# Fitting a Minibinder to an Aromatic Surface

Tryptophan and tyrosine pose an awkward problem for a binder. Their broad rings offer greasy surface to cover, yet they also carry polar groups, and here they lie among charged side chains and exposed backbone that give up water only at a cost. The site belongs to ribosomal-protein-alanine N-acetyltransferase from Bacillaceae, and the binder is a 66-residue miniprotein.

Target sequence: MFEWKWMTNDAALEIAEWEYEEPYSFYNLQNDVDDLDEFLNPFRWNHYAAIYEKNELVGFYTFNPLNLEEVEIGLGLRPDLTGKGKGVPFVDYALAVAVKWYDPKKLIVKVAEFNERAMAVYEKAGFQKTDHFMQHTNGEEVPFVRMEKKVL

Starting binder sequence: MVKRATPEELKRIGLELFRFGTGQAMPSPDSGYAYVRLPDGEEFALTREEFRAALAAYFAEEERRR

Backbone model:
Amino acid sequence: MFEWKWMTNDAALEIAEWEYEEPYSFYNLQNDVDDLDEFLNPFRWNHYAAIYEKNELVGFYTFNPLNLEEVEIGLGLRPDLTGKGKGVPFVDYALAVAVKWYDPKKLIVKVAEFNERAMAVYEKAGFQKTDHFMQHTNGEEVPFVRMEKKVL
Amino acid sequence: MVKRATPEELKRIGLELFRFGTGQAMPSPDSGYAYVRLPDGEEFALTREEFRAALAAYFAEEERRR
């Protein structure tokens, strides 16, 4: 069972050290000093949650309400847990929390286009691809996919 | 100590959480409350309705700033 806890300095430092295998090393926070600085800034932790299972840190969520009807969600699962069938339960837990507290009509995620594994997880969780865009990240312009889920 | 928010405090909570990024919230799927901690050390227990009211107050204030 997943448990949501306050983002803490210890949890943030641990997450900041995570390294993913290729090609997912794209998501390593160390790749971009500005992203790393933002993540480690406690004044930016207002929407962050550290996620635990059996007292082990397993991931984090971000929630960004865009208006009263739409919430953008970010997620990161611990590297050693990726590719092992935990993705959909992890996404489902984030959705349950978002629906309970934000009461949105639409949930939004943004995924790097190369990341077919994440897109497959989001599709199984009920998201659909709705747009493509370029985003400046890691010092480059990178193609991303916007995916949305209507909450009925 | 953890307390219940007045309507004025809900607006402040909304601004701290969503405009300034200086507060933290920990909604729990297993309880009827979201627990909010503000930078000055104040802690609140918000119902879902109160949490949504804080969010609505934030967006109403953003509309006034435009």

Every structure and effect described here is predicted, with no binding measurements involved. Each mutant is built from the best design so far and compared with it. Changes are always to the binder, and the residues it contacts are the target's.

## The strands and the first helix

Q: Binder Met26, in the first strand, lies against target Trp4, Lys5 and Trp6, while the loop's Gly32 grazes Trp101. What comes of changing methionine 26 to glutamate and glycine 32 to proline?

A: The mutant is predicted to bind far worse, and no reliable complex emerges. A charge beside the rings or a stiffened loop could be responsible.

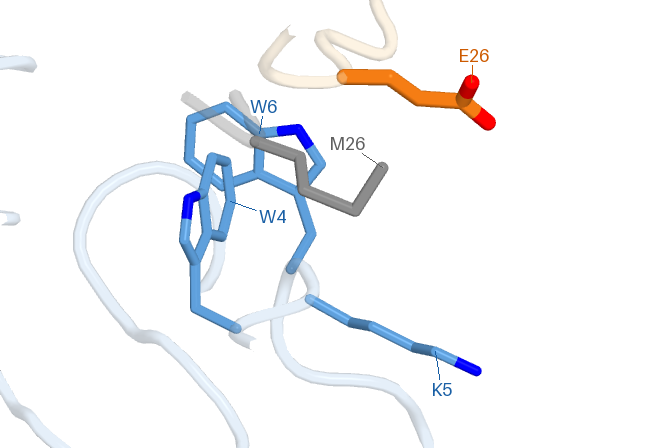
Methionine 26 to glutamate near Trp4, Lys5 and Trp6, with the old side chain gray, the new one orange and target residues blue. Dashes in these pictures mark polar contacts in a single prediction; some don't hold up in repeat predictions, and the text doesn't count them.

Q: Binder Arg37, in the second strand, rests on target Trp6. How does arginine 37 to methionine fare?

A: It brings a large predicted loss, leaving the binder's placement uncertain. Arginine's flat, positive tip probably suits the tryptophan ring in a way that greasiness alone cannot match.

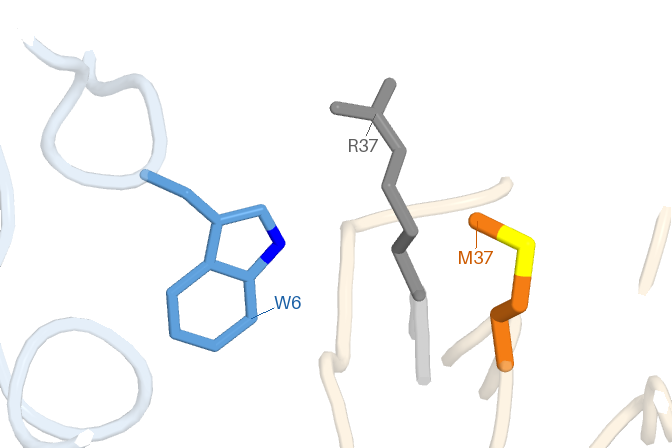
Arginine 37 to methionine beside target Trp6.

Q: In the first helix, binder Phe18 meets target Pro65 and Tyr102. What about phenylalanine 18 to histidine?

A: This mutant is predicted to bind better and becomes the best design so far. Histidine keeps only the Pro65 contact. Binder Phe20 gains a backbone hydrogen bond to Arg44, while binder Thr22 leaves Phe43. A smaller, more polar ring may let the helix settle differently.

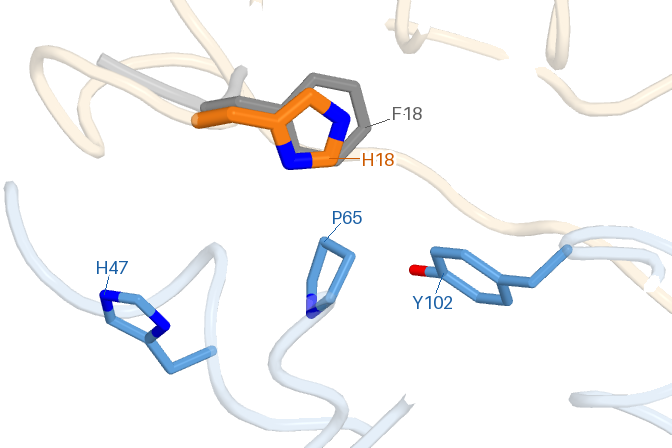
Phenylalanine 18 to histidine among target His47, Pro65 and Tyr102.

## The central loop, strands and helices

Q: Binder Pro29, in the loop between the strands, touches target Tyr93 and Val97 and makes a backbone hydrogen bond to Lys100. Binder Phe51, in the second helix, meets Trp101 and Tyr102. What follows from proline 29 to isoleucine with phenylalanine 51 to aspartate?

A: A much weaker binder is expected, with no dependable docking. The loop may lose its shape, or aspartate may be costly to bury against two rings.

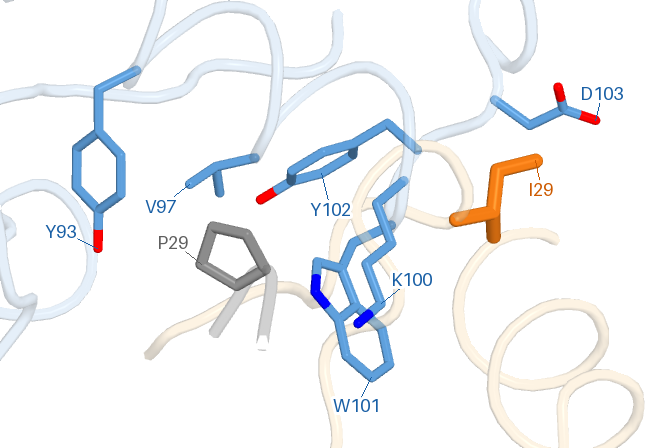
Proline 29 to isoleucine, overlaid on the earlier pose, with target Tyr93, Val97 and Lys100 through Asp103.

Q: Binder Val36 brushes target Trp6 from the second strand. In the second helix, Arg52 hydrogen bonds to the backbone of target Leu68 and Tyr102 and leans on Tyr102 and Asp103. What do valine 36 to phenylalanine and arginine 52 to leucine do?

A: Together they are predicted to be very harmful, and the binding arrangement is unresolved. Leucine cannot supply arginine's side-chain hydrogen bonds, though crowding by phenylalanine could also matter.

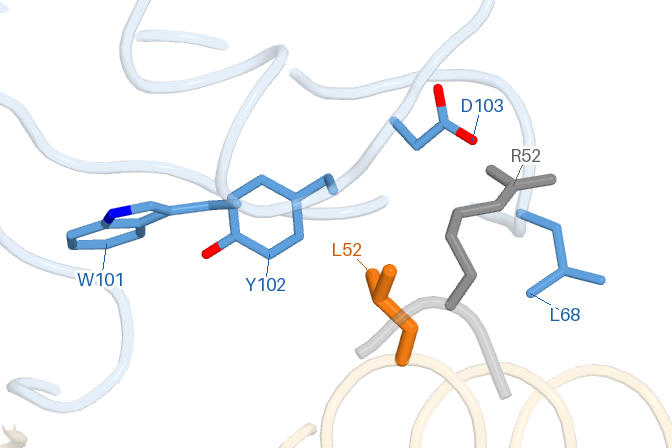
Arginine 52 to leucine near target Leu68, Trp101, Tyr102 and Asp103.

Q: Binder Met26 covers target Trp4, Lys5 and Trp6, and the second strand's Ala34 sits on Trp101. What if methionine 26 to glutamate accompanies alanine 34 to proline?

A: The predicted loss is large, with no trustworthy structure to inspect. Proline may disrupt the strand by removing a backbone hydrogen bond donor, but its effect cannot be separated from glutamate's.

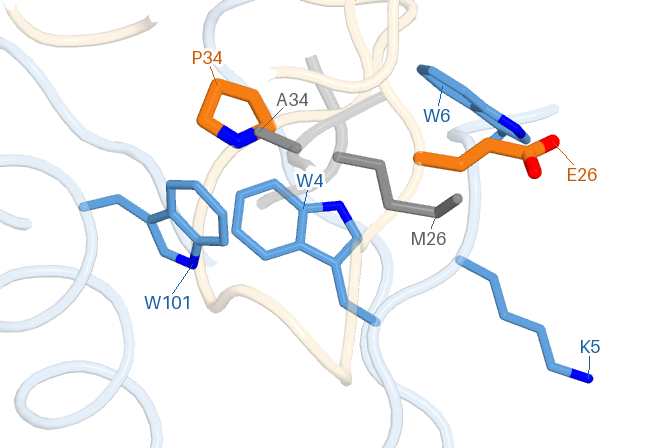
Methionine 26 to glutamate and alanine 34 to proline, overlaid on the earlier pose, with target Trp4, Lys5, Trp6 and Trp101.

Q: Binder Pro29 sits against Tyr93, Val97 and Lys100 on a target helix. How does proline 29 to leucine do alone?

A: It is predicted to bind far worse and finds no convincing position. Leucine and the earlier isoleucine are both hydrophobic, suggesting that proline's compact shape and backbone constraint are what count.

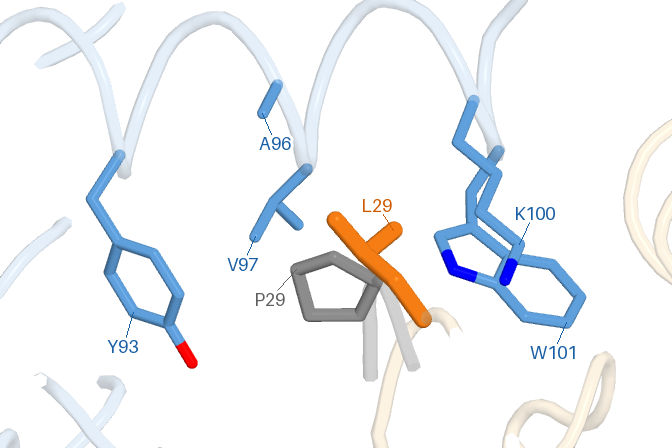
Proline 29 to leucine, overlaid on the earlier pose, with target Tyr93, Ala96, Val97, Lys100 and Trp101.

Q: What does methionine 26 to glutamate do by itself, where the binder covers target Trp4, Lys5 and Trp6?

A: A much weaker binder is expected, again without a reliable complex. Trading a pliable, nonpolar chain for a charge probably suits the tryptophans poorly, and could account for both earlier pairs containing this change.

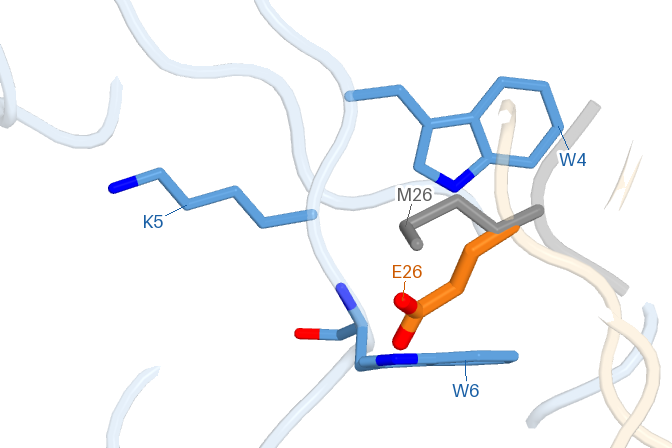
Methionine 26 to glutamate, overlaid on the earlier pose, with target Trp4, Lys5 and Trp6.

Q: Binder Ser28 ties the loop to target Lys100 and Trp101 through backbone hydrogen bonds. What is the effect of serine 28 to tyrosine?

A: The change is predicted to be very harmful, and the docking becomes uncertain. A bulky ring probably prevents the loop's close approach.

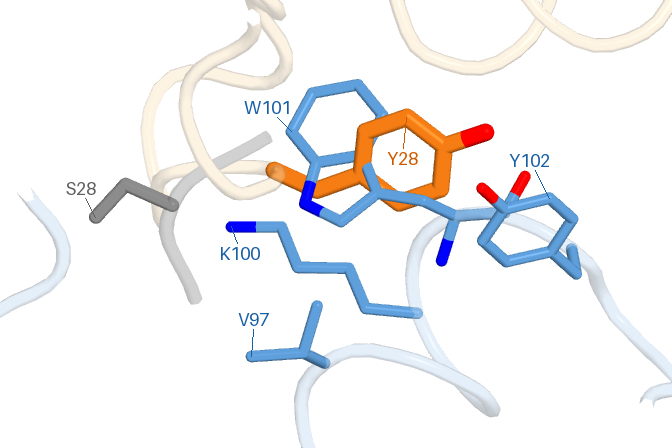
Serine 28 to tyrosine, overlaid on the earlier pose, with target Val97, Lys100, Trp101 and Tyr102.

Q: Binder Ala34 sets its methyl group against target Trp101. What happens with alanine 34 to leucine?

A: The mutant is predicted to bind much worse, with no clear placement. There may be room for only a small side chain.

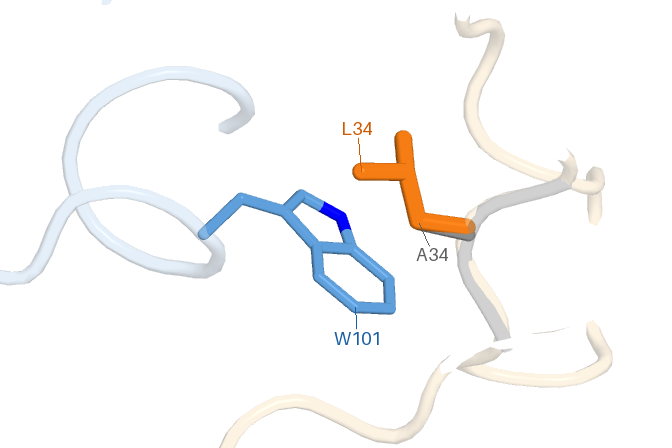
Alanine 34 to leucine, overlaid on the earlier pose, with target Trp101.

Q: Binder Leu17, in the first helix, makes a backbone hydrogen bond to target Asn46. How does leucine 17 to alanine compare?

A: It gives a large predicted loss. Alanine only skims Asn46. Binder Gln24, Met26 and Pro27 lose contact with Trp6, Lys5 and Trp4 respectively, although binder Pro29 reaches Trp4. Leucine's bulk may help position the neighboring strand.

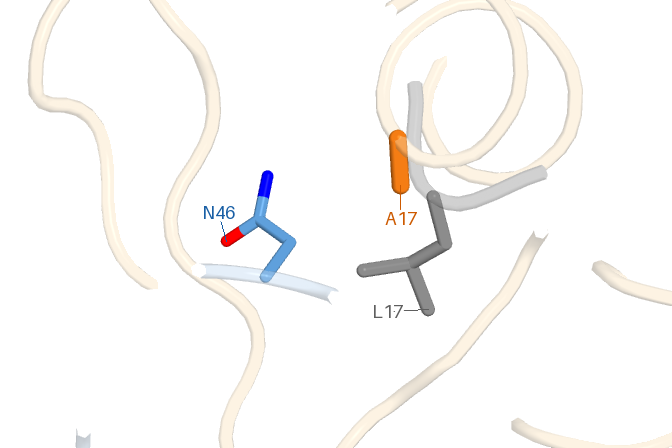
Leucine 17 to alanine beside target Asn46.

Q: Binder Ala25, in the first strand, lightly touches target Trp4 and Trp6, and the loop's Pro27 lies on Trp4 and Trp101. What comes of alanine 25 to leucine with proline 27 to leucine?

A: A far stronger binder is expected, and both changes carry forward. Leu25 makes a backbone hydrogen bond to Trp4, while Leu27 keeps proline's partners and adds Val97 and Tyr102. Binder Gly23 also bonds to Asn46, backbone to backbone. Better filling of a hydrophobic hollow is a plausible reason, though neither change can take sole credit.

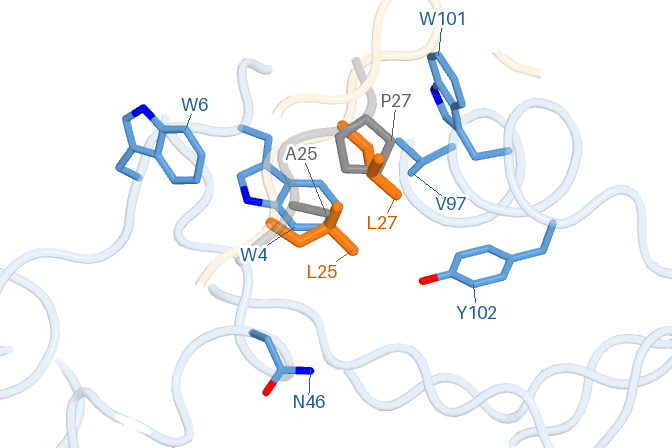
Proline 27 to leucine and alanine 25 to leucine among target Trp4, Trp6, Asn46, Val97, Trp101 and Tyr102.

## Around target Trp6, Pro65 and the interface edges

Q: Binder Arg37 still rests on target Trp6. What about arginine 37 to proline?

A: This is predicted to be very harmful, yielding no dependable complex. As with methionine, losing the positive group beside the ring is a likely cause, and proline may also distort the strand.

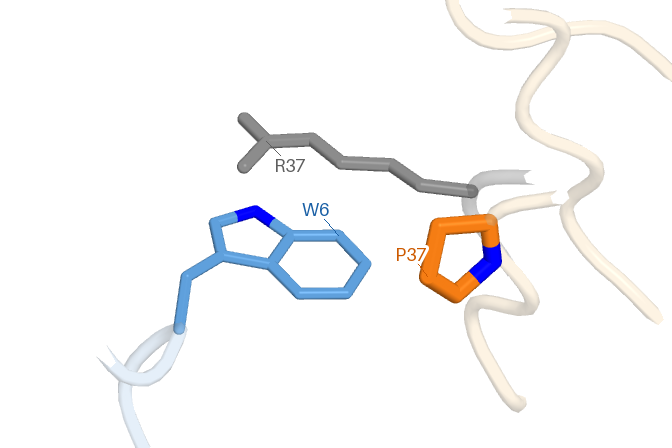
Arginine 37 to proline, overlaid on the earlier pose, with target Trp6.

Q: Binder Gly21, in a loop, grazes target Phe43, Arg44 and Asn46. Binder Phe59, in the second helix, spans Pro65 through Leu68. How do glycine 21 to leucine and phenylalanine 59 to tyrosine fare?

A: The mutant is predicted to bind far worse and cannot be placed reliably. The turn may need glycine's flexibility, or tyrosine's hydroxyl may fit badly.

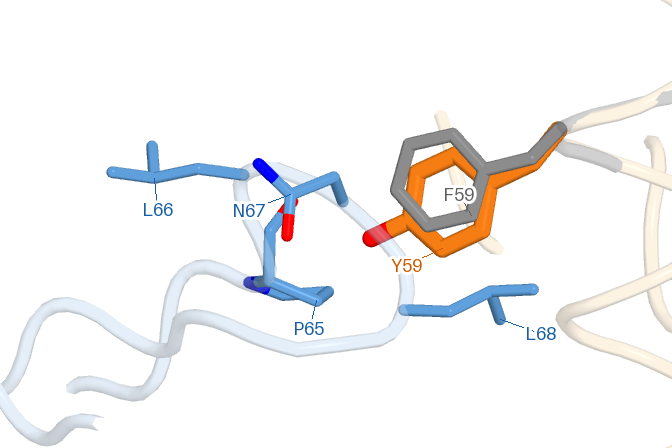
Phenylalanine 59 to tyrosine, overlaid on the earlier pose, with target Pro65, Leu66, Asn67 and Leu68.

Q: Binder Gly32 makes only glancing contact with target Lys100 and Trp101. What does glycine 32 to aspartate do?

A: It is predicted to be helpful and joins the best design so far. The contacts stay the same and do not explain the result, though attraction to Lys100's positive charge is possible.

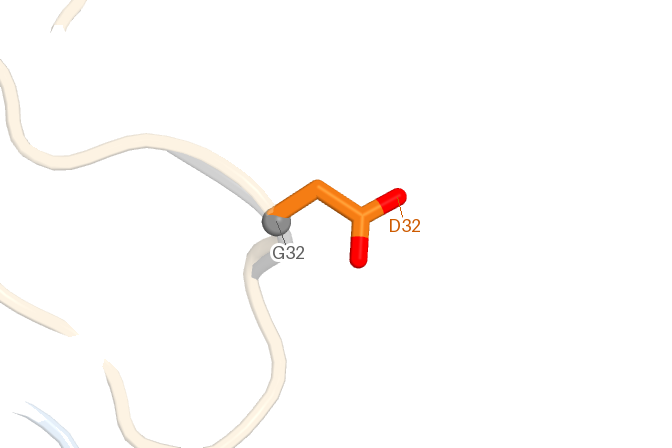
Glycine 32 to aspartate, with no target residue near enough to draw.

Q: Binder Met26, now flanked by leucines, still covers target Trp4, Lys5 and Trp6. How does methionine 26 to glutamate fare here?

A: A weaker binder is expected, so methionine stays. Glutamate keeps all three partners and adds a hydrogen bond to Trp6. Binder His18 and Leu55 gain packing on Pro65 and Tyr102, but binder Leu17 and Leu25 lose theirs on Asn46 and Trp4, and the bond to Arg44 disappears. The surrounding interface may now cushion an unfavorable charge.

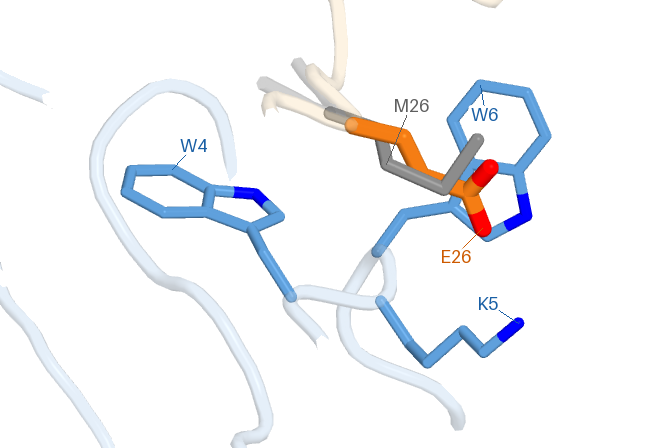
Methionine 26 to glutamate against target Trp4, Lys5 and Trp6.

Q: Binder Phe20, in the first helix, makes a backbone hydrogen bond to target Arg44. What follows from phenylalanine 20 to asparagine?

A: The change is predicted to be harmless but no real gain, so phenylalanine stays. The bond survives, presumably because it needs no particular side chain, although binder Leu25 loses its packing against Trp4.

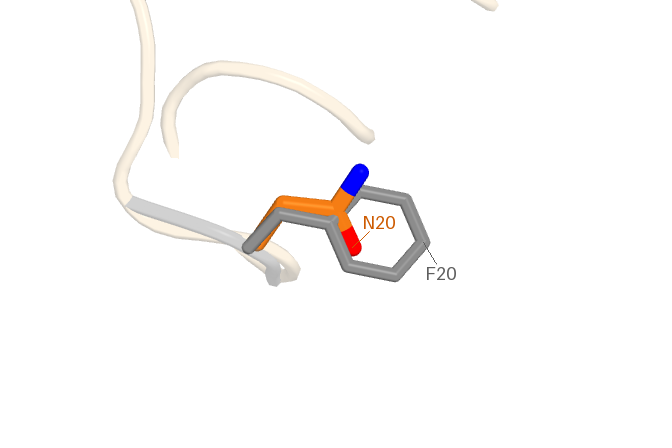
Phenylalanine 20 to asparagine, with no target residue near enough to draw.

Q: Binder His18 now only brushes target Pro65. What happens with histidine 18 to valine?

A: The predicted loss is large. Valine sits more snugly on Pro65, but binder Leu55 trades Pro65 and Leu68 for Tyr102, and binder Arg52 loses its bond to Leu68. Histidine's size and polarity may seat the helices better than either valine or phenylalanine.

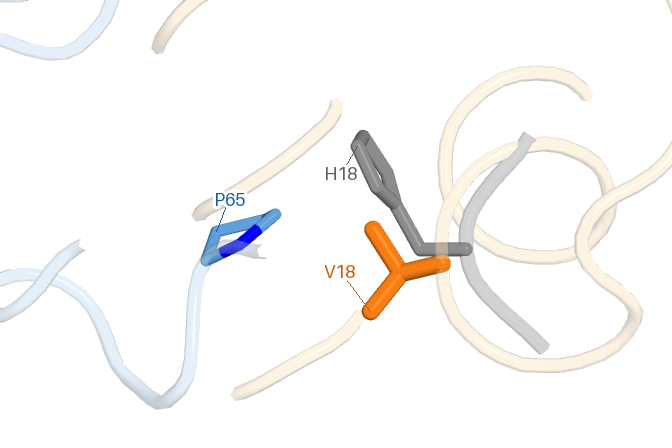
Histidine 18 to valine beside target Pro65.

## The whole interface

The best design overall combines phenylalanine 18 to histidine, alanine 25 to leucine, proline 27 to leucine and glycine 32 to aspartate. It is predicted to bind far better than the start, with a confidently modelled interface.

Final binder sequence: MVKRATPEELKRIGLELHRFGTGQLMLSPDSDYAYVRLPDGEEFALTREEFRAALAAYFAEEERRR

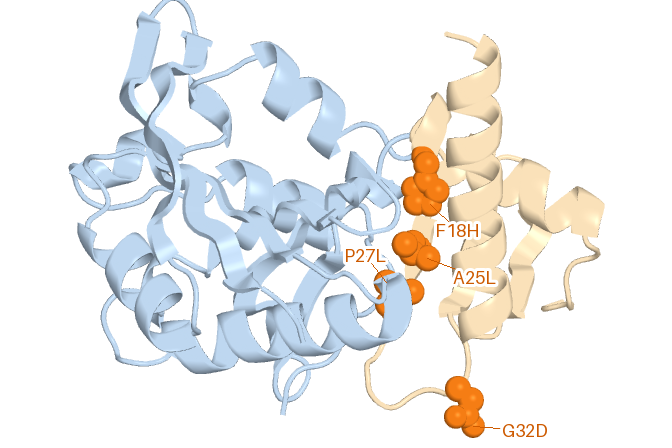
The final complex, with the target pale blue, the binder pale orange and side chains that differ from the start as orange spheres.

The predictions favor fitted nonpolar cover for the target's rings: binder Met26 across Trp4 and Trp6, Leu27 among Trp4, Val97, Trp101 and Tyr102, and Leu25 beside Trp4. In the modelled second helix, binder Phe51 covers Trp101 and Tyr102, Leu55 and Phe59 meet the target's Pro65 and Leu68, and Arg52 bonds to exposed backbone, though none of these four is tested alone.

On the binder's polar side, the predictions favor arginine at 37, histidine at 18 and aspartate at 32, while position 20 tolerates asparagine. They also favor keeping leucine at 17, proline at 29 and small residues at 28 and 34. The changes to avoid, by these predictions, are a negative charge at 26, extra bulk where the binder closely approaches target Lys100 and Trp101, and removal of the arginine beside target Trp6.